The target is an HTH araC/xylS-type domain-containing protein.

Target sequence: MAKIIIDKQNGELAFRLEELNDLSQFDHLQRRNYYSIVLLCGISYELSVDFQNFKLQGNQMICLAPYQPFMIRSEEKCQGYLLNFHPDFFCTYRHQNEIETEGFLFNNFHGLPYFTVNEQSLFLNLIDQISKEMDKDSIAQHEVLVAFLKVFLIEAVRQKKQFDQQLTPRTSDSKTEILQNLVDAIESNYCKLHSPQEYADELSVSPKTLAGIVKKYLNQTTSSLISNRIIIEAKRELYLTSKPVKQIAAFLGYDDEFYFSRFFKKKVGVSPDIYRKTVGFAKLESN

Starting minibinder sequence: MKKITEEDAKEILKKMLEAAKNDEEYVRVEVNGLRWVIERPSIDYFVKSGSAKEIADILNSLL

A model of the two together, with the target as the first chain:
């Protein structure tokens, strides 16, 4: 059922391939210290990634980074696969220029954490090859698994680019390039730059031009795009750490803890303290 | 919806204490026909606080 490789130096998971028959292991928030790729075949399910919820059906690949909170729930019998790899097994940042995984396939805070898989056979063939390699105590097993994983990730990036283009028809034109630059700037600066004006200045465009692009392509405001990224990180820090709210606020660029708490409560509906106490409580479907 | 009582929450706290002793990452509980999963960070907080009343208040706020 599951095939695993353990890192002998630290006892941590290095690599896993698992055929999925149900989703009960994912029915509450997951905070795994490794990458997770979930391929689901032909079912209806609810997905939560970074506290954003999706109701989905069909054939998707879901790409999750280490410590990225996620949850998957379905009443249906599952058919799918789980692939896990630790950053020490394969470093996505070292290969970012070659594969374009970080910020696109994984940790894509301004896009979707999934894509619809149109040609599953490519991934299923790679999974079969990975499975066979894991069954053998062969020379250079690690290097072969890394090679198969690279091909897998490249194909995933290719299919996600096609999927994204179908969702946003002009994602490759010059106006979408300004949008991509904004997304990149937010990722680099959200702890320091909180206002649309600051990002407009960073990108050398007017705030009105920027607002128009964000509204057209993302159906939201520039201010909302920025604040949503800050809130995701706040939620992650509250869920994953025991840091005081004052320390989290300071990390996010808020010198005034009370201002931060009001901002958080306005966007989330509860204070940071209450959120921390409740985020670990998952109410399951009754009846 | 039936409200969750402090006595219900005391039973939940007992399960959280046992889960913490066993180094478990979550506990599954059922109260008034509702099922919950409570994760380790919350378990660790309430094991230290010992507050069944606060657990009841939280669960009722989530109904």

All structures and mutational effects described here come from computation, not experiment.

Variant 1 introduces Tyr26Lys and Arg28His into the binder's first strand, where Tyr26 rests against target His28 and Arg28 forms a salt bridge with target Asp27. It is expected to be a much weaker binder than the starting design. No reliable complex emerges. Losing an aromatic contact and a charge pair together is a plausible cause, though their shares cannot be separated.

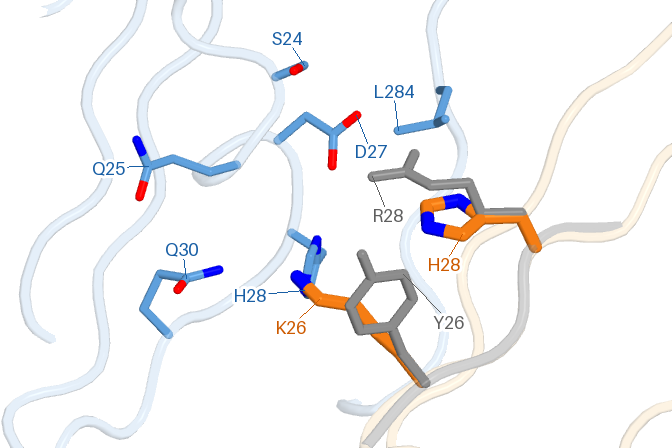
Tyr26Lys and Arg28His overlaid on the earlier pose, with old side chains gray, new ones orange and target residues, including Asp27 and His28, blue. The close-ups each come from a single predicted structure, whose polar contacts are dashed; the discussion ignores those that don't recur across predictions.

Variant 2 combines Glu39Asp in strand 2 with Ser49His in helix 2. Glu39 touches target His28, Leu29, Tyr239 and Gly280, hydrogen-bonding to all but His28, while Ser49 has no stable contact. The pair is predicted to improve binding, and this becomes the working design. Asp39 keeps the bonds to Tyr239 and the Gly280 backbone but releases His28 and Leu29, and His49 stays off the interface. Binder Arg28 gains a hydrogen bond to the target Ser24 backbone, while binder Tyr45 loses one to target Lys277. The shorter acid may fit more comfortably, although neither mutation is tested alone.

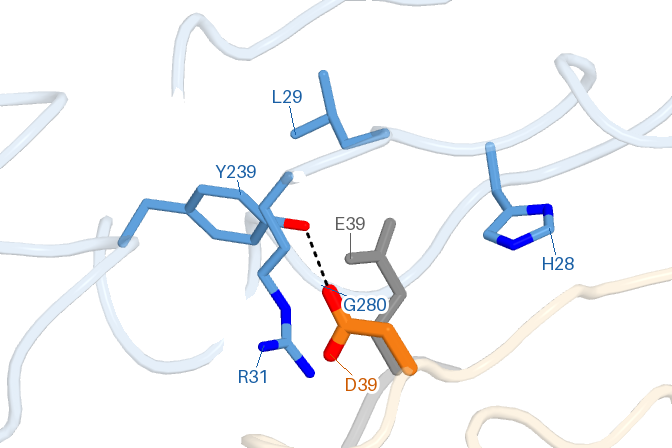
Glu39Asp among target His28, Leu29, Arg31, Tyr239 and Gly280.

Variant 3 carries Glu25Ile, at a loop residue paired with target Arg31, and Phe46Tyr, at a helix 2 residue lying against target Phe281. It comes out far behind the working design in the prediction. Ile25 makes no lasting contact, while Tyr46 retains Phe281 and hydrogen-bonds to the target Lys277 backbone. Binder Met16 and Ile58 lose touch with Phe281 and Lys277, respectively. Accommodating the hydroxyl may disturb nearby packing, and the loop change may also contribute.

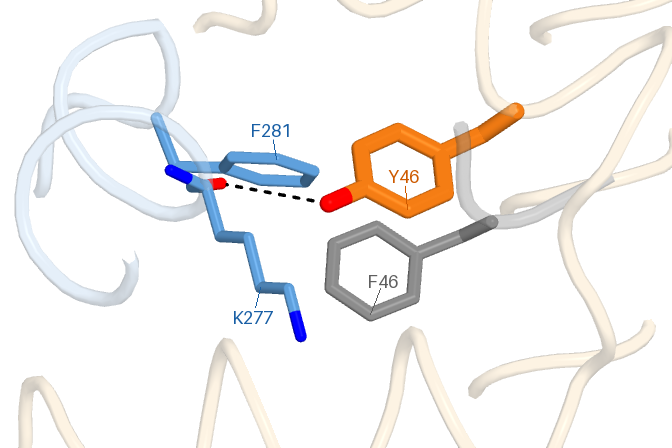
Phe46Tyr beside target Lys277 and Phe281.

In variant 4, Trp36Ala removes a strand 2 ring that contacts target Lys283, and Ser42Ala alters a helix 2 residue next to target Phe281. The result is more likely to bind, by the model, and both mutations join the working design. Ala36 only grazes the target, while Ala42 sits against target Gly280 and Phe281. Binder Leu34 now reaches Lys283, and binder Asp39 and Pro41 press on target Tyr239, although binder Met16 and Leu62 leave Phe281. A methyl group probably suits these nonpolar surroundings better than a hydroxyl, and removing the bulky ring may let neighbors settle.

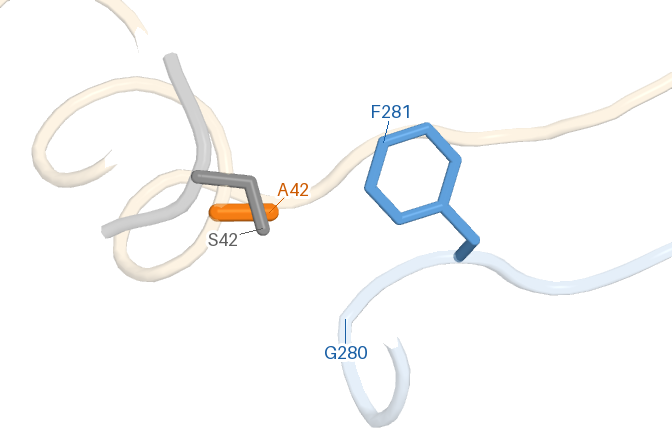
Ser42Ala with target Gly280 and Phe281.

Variant 5 makes Leu34Ala in strand 2 and Leu62Tyr in helix 3. Both leucines lie against target Lys283, and the Leu62 backbone also hydrogen-bonds to it. The change is predicted to impair binding severely. Ala34 loses its contact, and Tyr62 instead bonds to target Thr278. That polar contact apparently cannot replace the hold on Lys283, whose long aliphatic stem suits nonpolar partners.

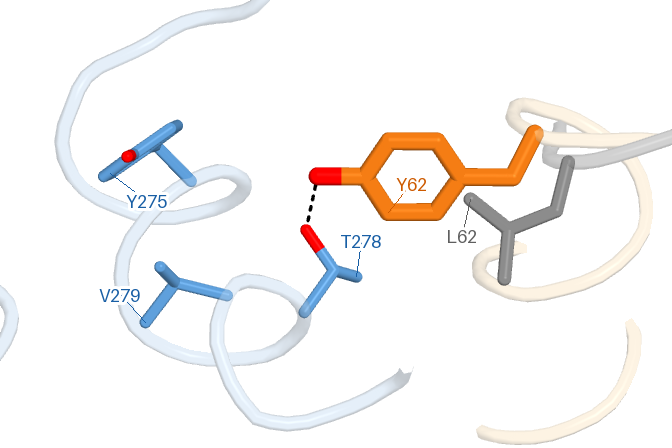
Leu62Tyr near target Tyr275, Thr278 and Val279, with the old binder superimposed on the new pose.

Variant 6 alters helix 3 through Glu54His and Leu59Phe. Glu54 forms a salt bridge with target Lys277, and Leu59 touches target Phe281. The model makes this variant far less likely to bind. It cannot be placed on the target with confidence. Histidine lacks the negative charge, and phenylalanine may crowd the space around Phe281, so either could be responsible.

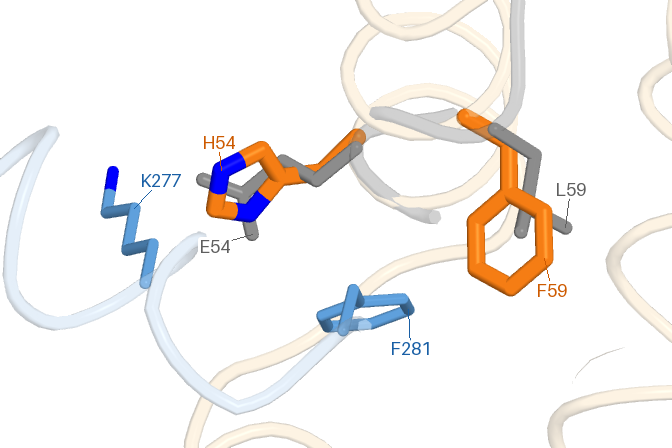
Glu54His and Leu59Phe overlaid on the earlier pose, with target Lys277 and Phe281.

Variant 7 pairs Pro41Ala with Glu54Asp. Pro41, in helix 2, contacts target Arg31 and Tyr239, while Glu54 pairs with target Lys277. It comes out about level in the prediction, and the working design is retained. Ala41 keeps only Tyr239, and Asp54 preserves the salt bridge, suggesting that either acid serves. Binder Tyr45 gains contact with target Arg276. Binder Glu25 loses its bridge to Arg31, so that bridge appears dispensable, at least here.

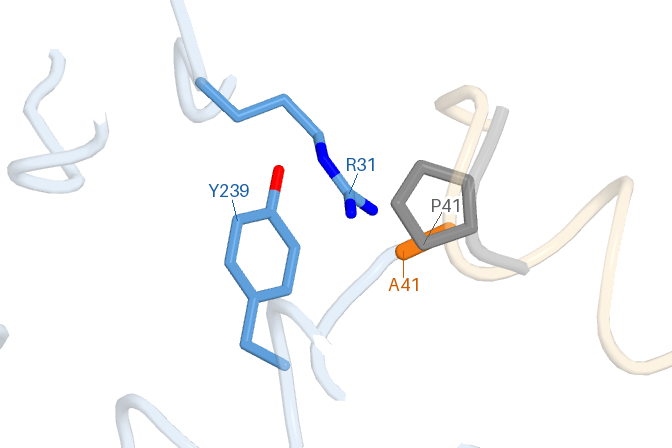
Pro41Ala next to target Arg31 and Tyr239.

Variant 8 introduces Phe46Lys and Leu59Lys, both at residues that touch target Phe281. It is expected to be a far weaker binder. No dependable bound structure is obtained. Burying charged groups around a phenyl ring is probably costly and could also unsettle the binder's own fold.

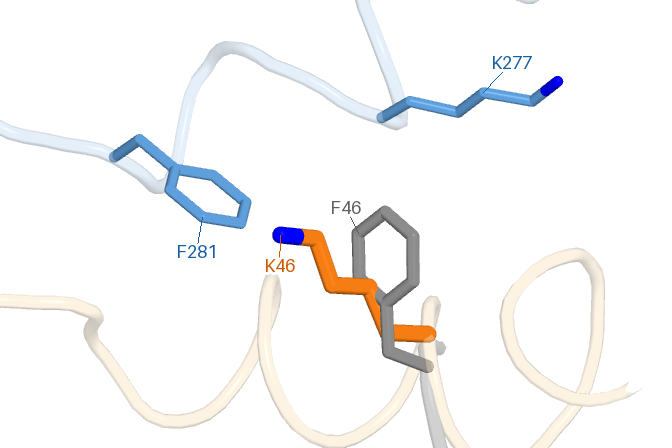
Phe46Lys placed on the earlier pose, near target Lys277 and Phe281.

Variant 9 contains Ile38His in strand 2 and Phe46Trp in helix 2, again replacing neighbors of target Phe281. These mutations are predicted to impair binding greatly. The bound arrangement is uncertain, so no new contacts can be assigned. A polar imidazole, a larger indole or both may be incompatible with a closely fitted nonpolar pocket.

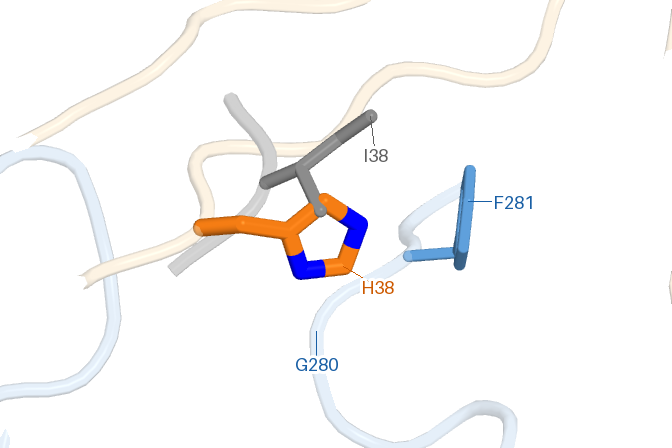
Ile38His with target Gly280 and Phe281.

Variant 10 combines Glu25Tyr with Arg40Trp. Glu25 pairs with target Arg31, which binder Arg40 in helix 2 only brushes. The variant falls far behind in the prediction. Tyr25 has no stable partner, Trp40 lies against target Arg31 and Thr241, and binder Pro41 loses Arg31. The indole may displace existing packing. Since variant 7 tolerates a broken salt bridge, any cost at position 25 may come from placing a hydrophobic group in the loop.

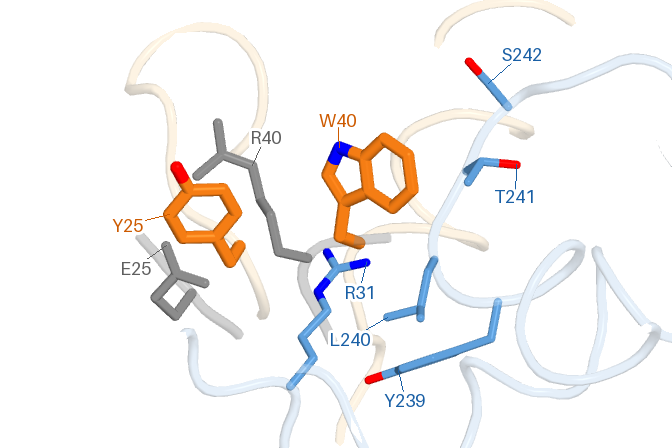
Glu25Tyr and Arg40Trp near target Arg31, Tyr239 and Thr241.

Variant 11 makes Glu30His in strand 1 and Val37Asn in strand 2. Glu30 has no persistent target contact, whereas Val37 touches target His28 and Leu284 and pairs through its backbone with target Ala282. By the model, binding is much less likely. His30 remains unengaged. Asn37 keeps Ala282 and Leu284 but trades His28 for a hydrogen bond to the target Asp27 backbone. Binder Arg28 exchanges its bond to target Ser24 for contact with Leu284, and binder Asp39 shifts its packing from target Tyr239 to Leu29. Valine's nonpolar, strand-favoring shape is probably the more important loss.

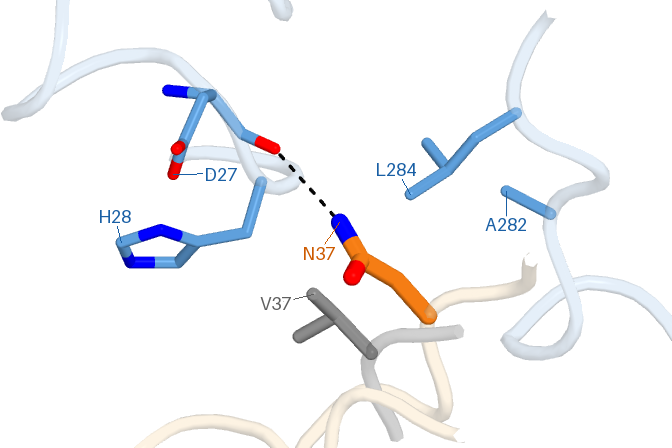
Val37Asn among target Asp27, His28, Ala282 and Leu284.

Variant 12 carries Ala36Val and Leu62Trp. Ala36 lies at the fringe of target Ala282 to Leu284, and Leu62 holds target Lys283. Predicted binding is essentially unchanged, and neither mutation is kept. Val36 remains marginal, while Trp62 spans target Phe281, Ala282 and Lys283. Binder Ile55 replaces Leu59 against Phe281. A large ring at position 62 thus seems tolerable in this pairing, perhaps because Lys283 stays covered.

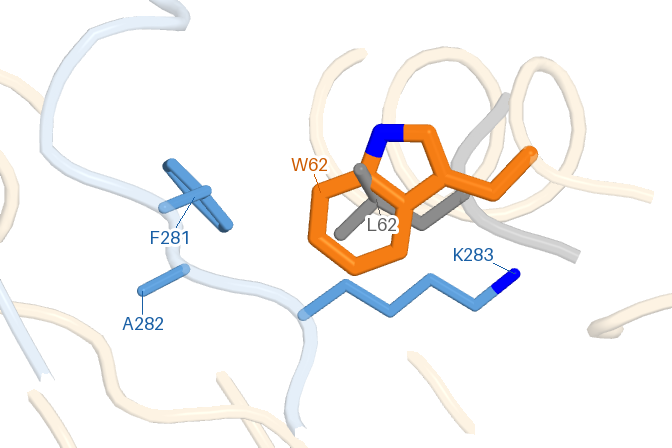
Leu62Trp alongside target Phe281, Ala282 and Lys283.

Variant 13 introduces Tyr26Phe and Asp39Asn. Tyr26 rests on target His28, and Asp39 touches and hydrogen-bonds to target Tyr239 and Gly280. This variant is expected to be a much weaker binder. Phe26 still meets His28, whereas Asn39 abandons Tyr239 and bonds to the backbone of target Leu29 and Gly280. This suggests that the carboxylate matters as an acceptor for the Tyr239 hydroxyl, although an effect of Tyr26Phe is not excluded.

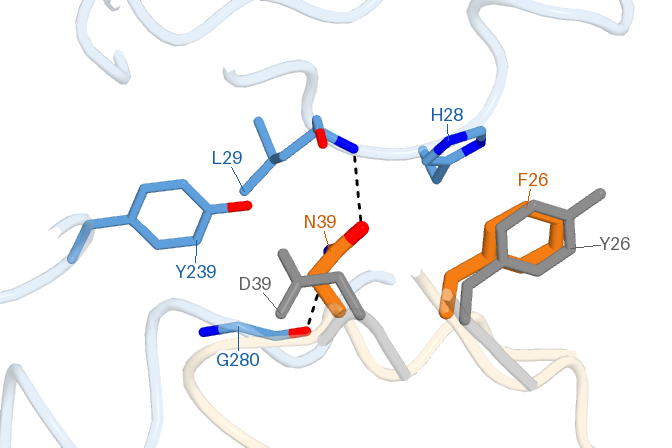
Tyr26Phe and Asp39Asn with target His28, Leu29, Tyr239 and Gly280.

Variant 14 joins Arg40Tyr, at a residue in slight contact with target Arg31, to Leu59Asn, at one adjoining target Phe281. It comes out far behind in the prediction. No trustworthy complex is found. A polar amide in the nonpolar pocket is a likely cause, but an aromatic residue at position 40 also accompanies the decline in variant 10.

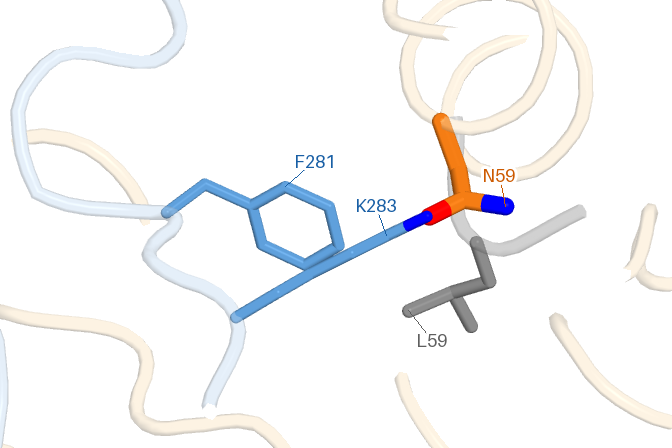
Leu59Asn near target Phe281 and Lys283.

The best design overall is variant 4, which carries Trp36Ala, Glu39Asp, Ser42Ala and Ser49His. It is expected to be a much stronger binder than the starting design, and its interface is modelled with confidence.

Final sequence: MKKITEEDAKEILKKMLEAAKNDEEYVRVEVNGLRAVIDRPAIDYFVKHGSAKEIADILNSLL

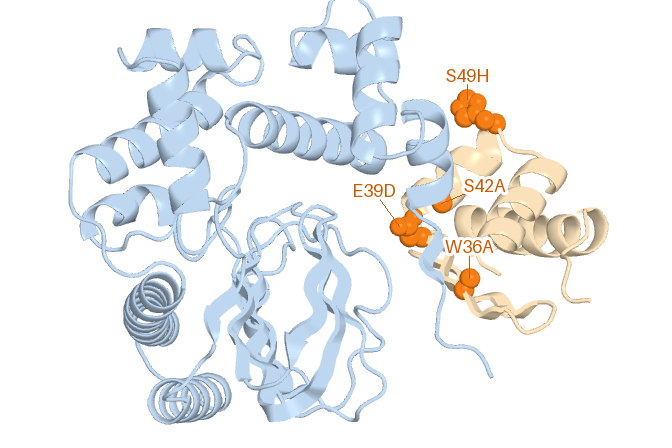
The whole final complex, with the target pale blue, the binder pale orange and side chains that differ from the start as orange spheres.

The predictions favor a binder whose second strand pairs, through the backbone at positions 35, 37 and 39, with target Leu284, Ala282 and Gly280. They favor nonpolar valine at 37 and aspartate at 39, facing target Tyr239, while position 36 can be small. Target Phe281 is best surrounded by fitted nonpolar side chains, here binder Ile38, Ala42, Phe46, Ile58 and Leu59. Around this center, the preferred designs keep an acid at 54 for target Lys277, hydrophobic residues at 34 and 62 for target Lys283, and tyrosine at 26 and arginine at 28 for target His28 and Asp27. The predictions disfavor polar, charged or larger replacements at 38, 46 and 59, asparagine at 37 or 39, and bulky hydrophobic residues at 25 and 40, even where new contacts form. Because every variant changes a pair of residues, these single-position preferences remain inferences.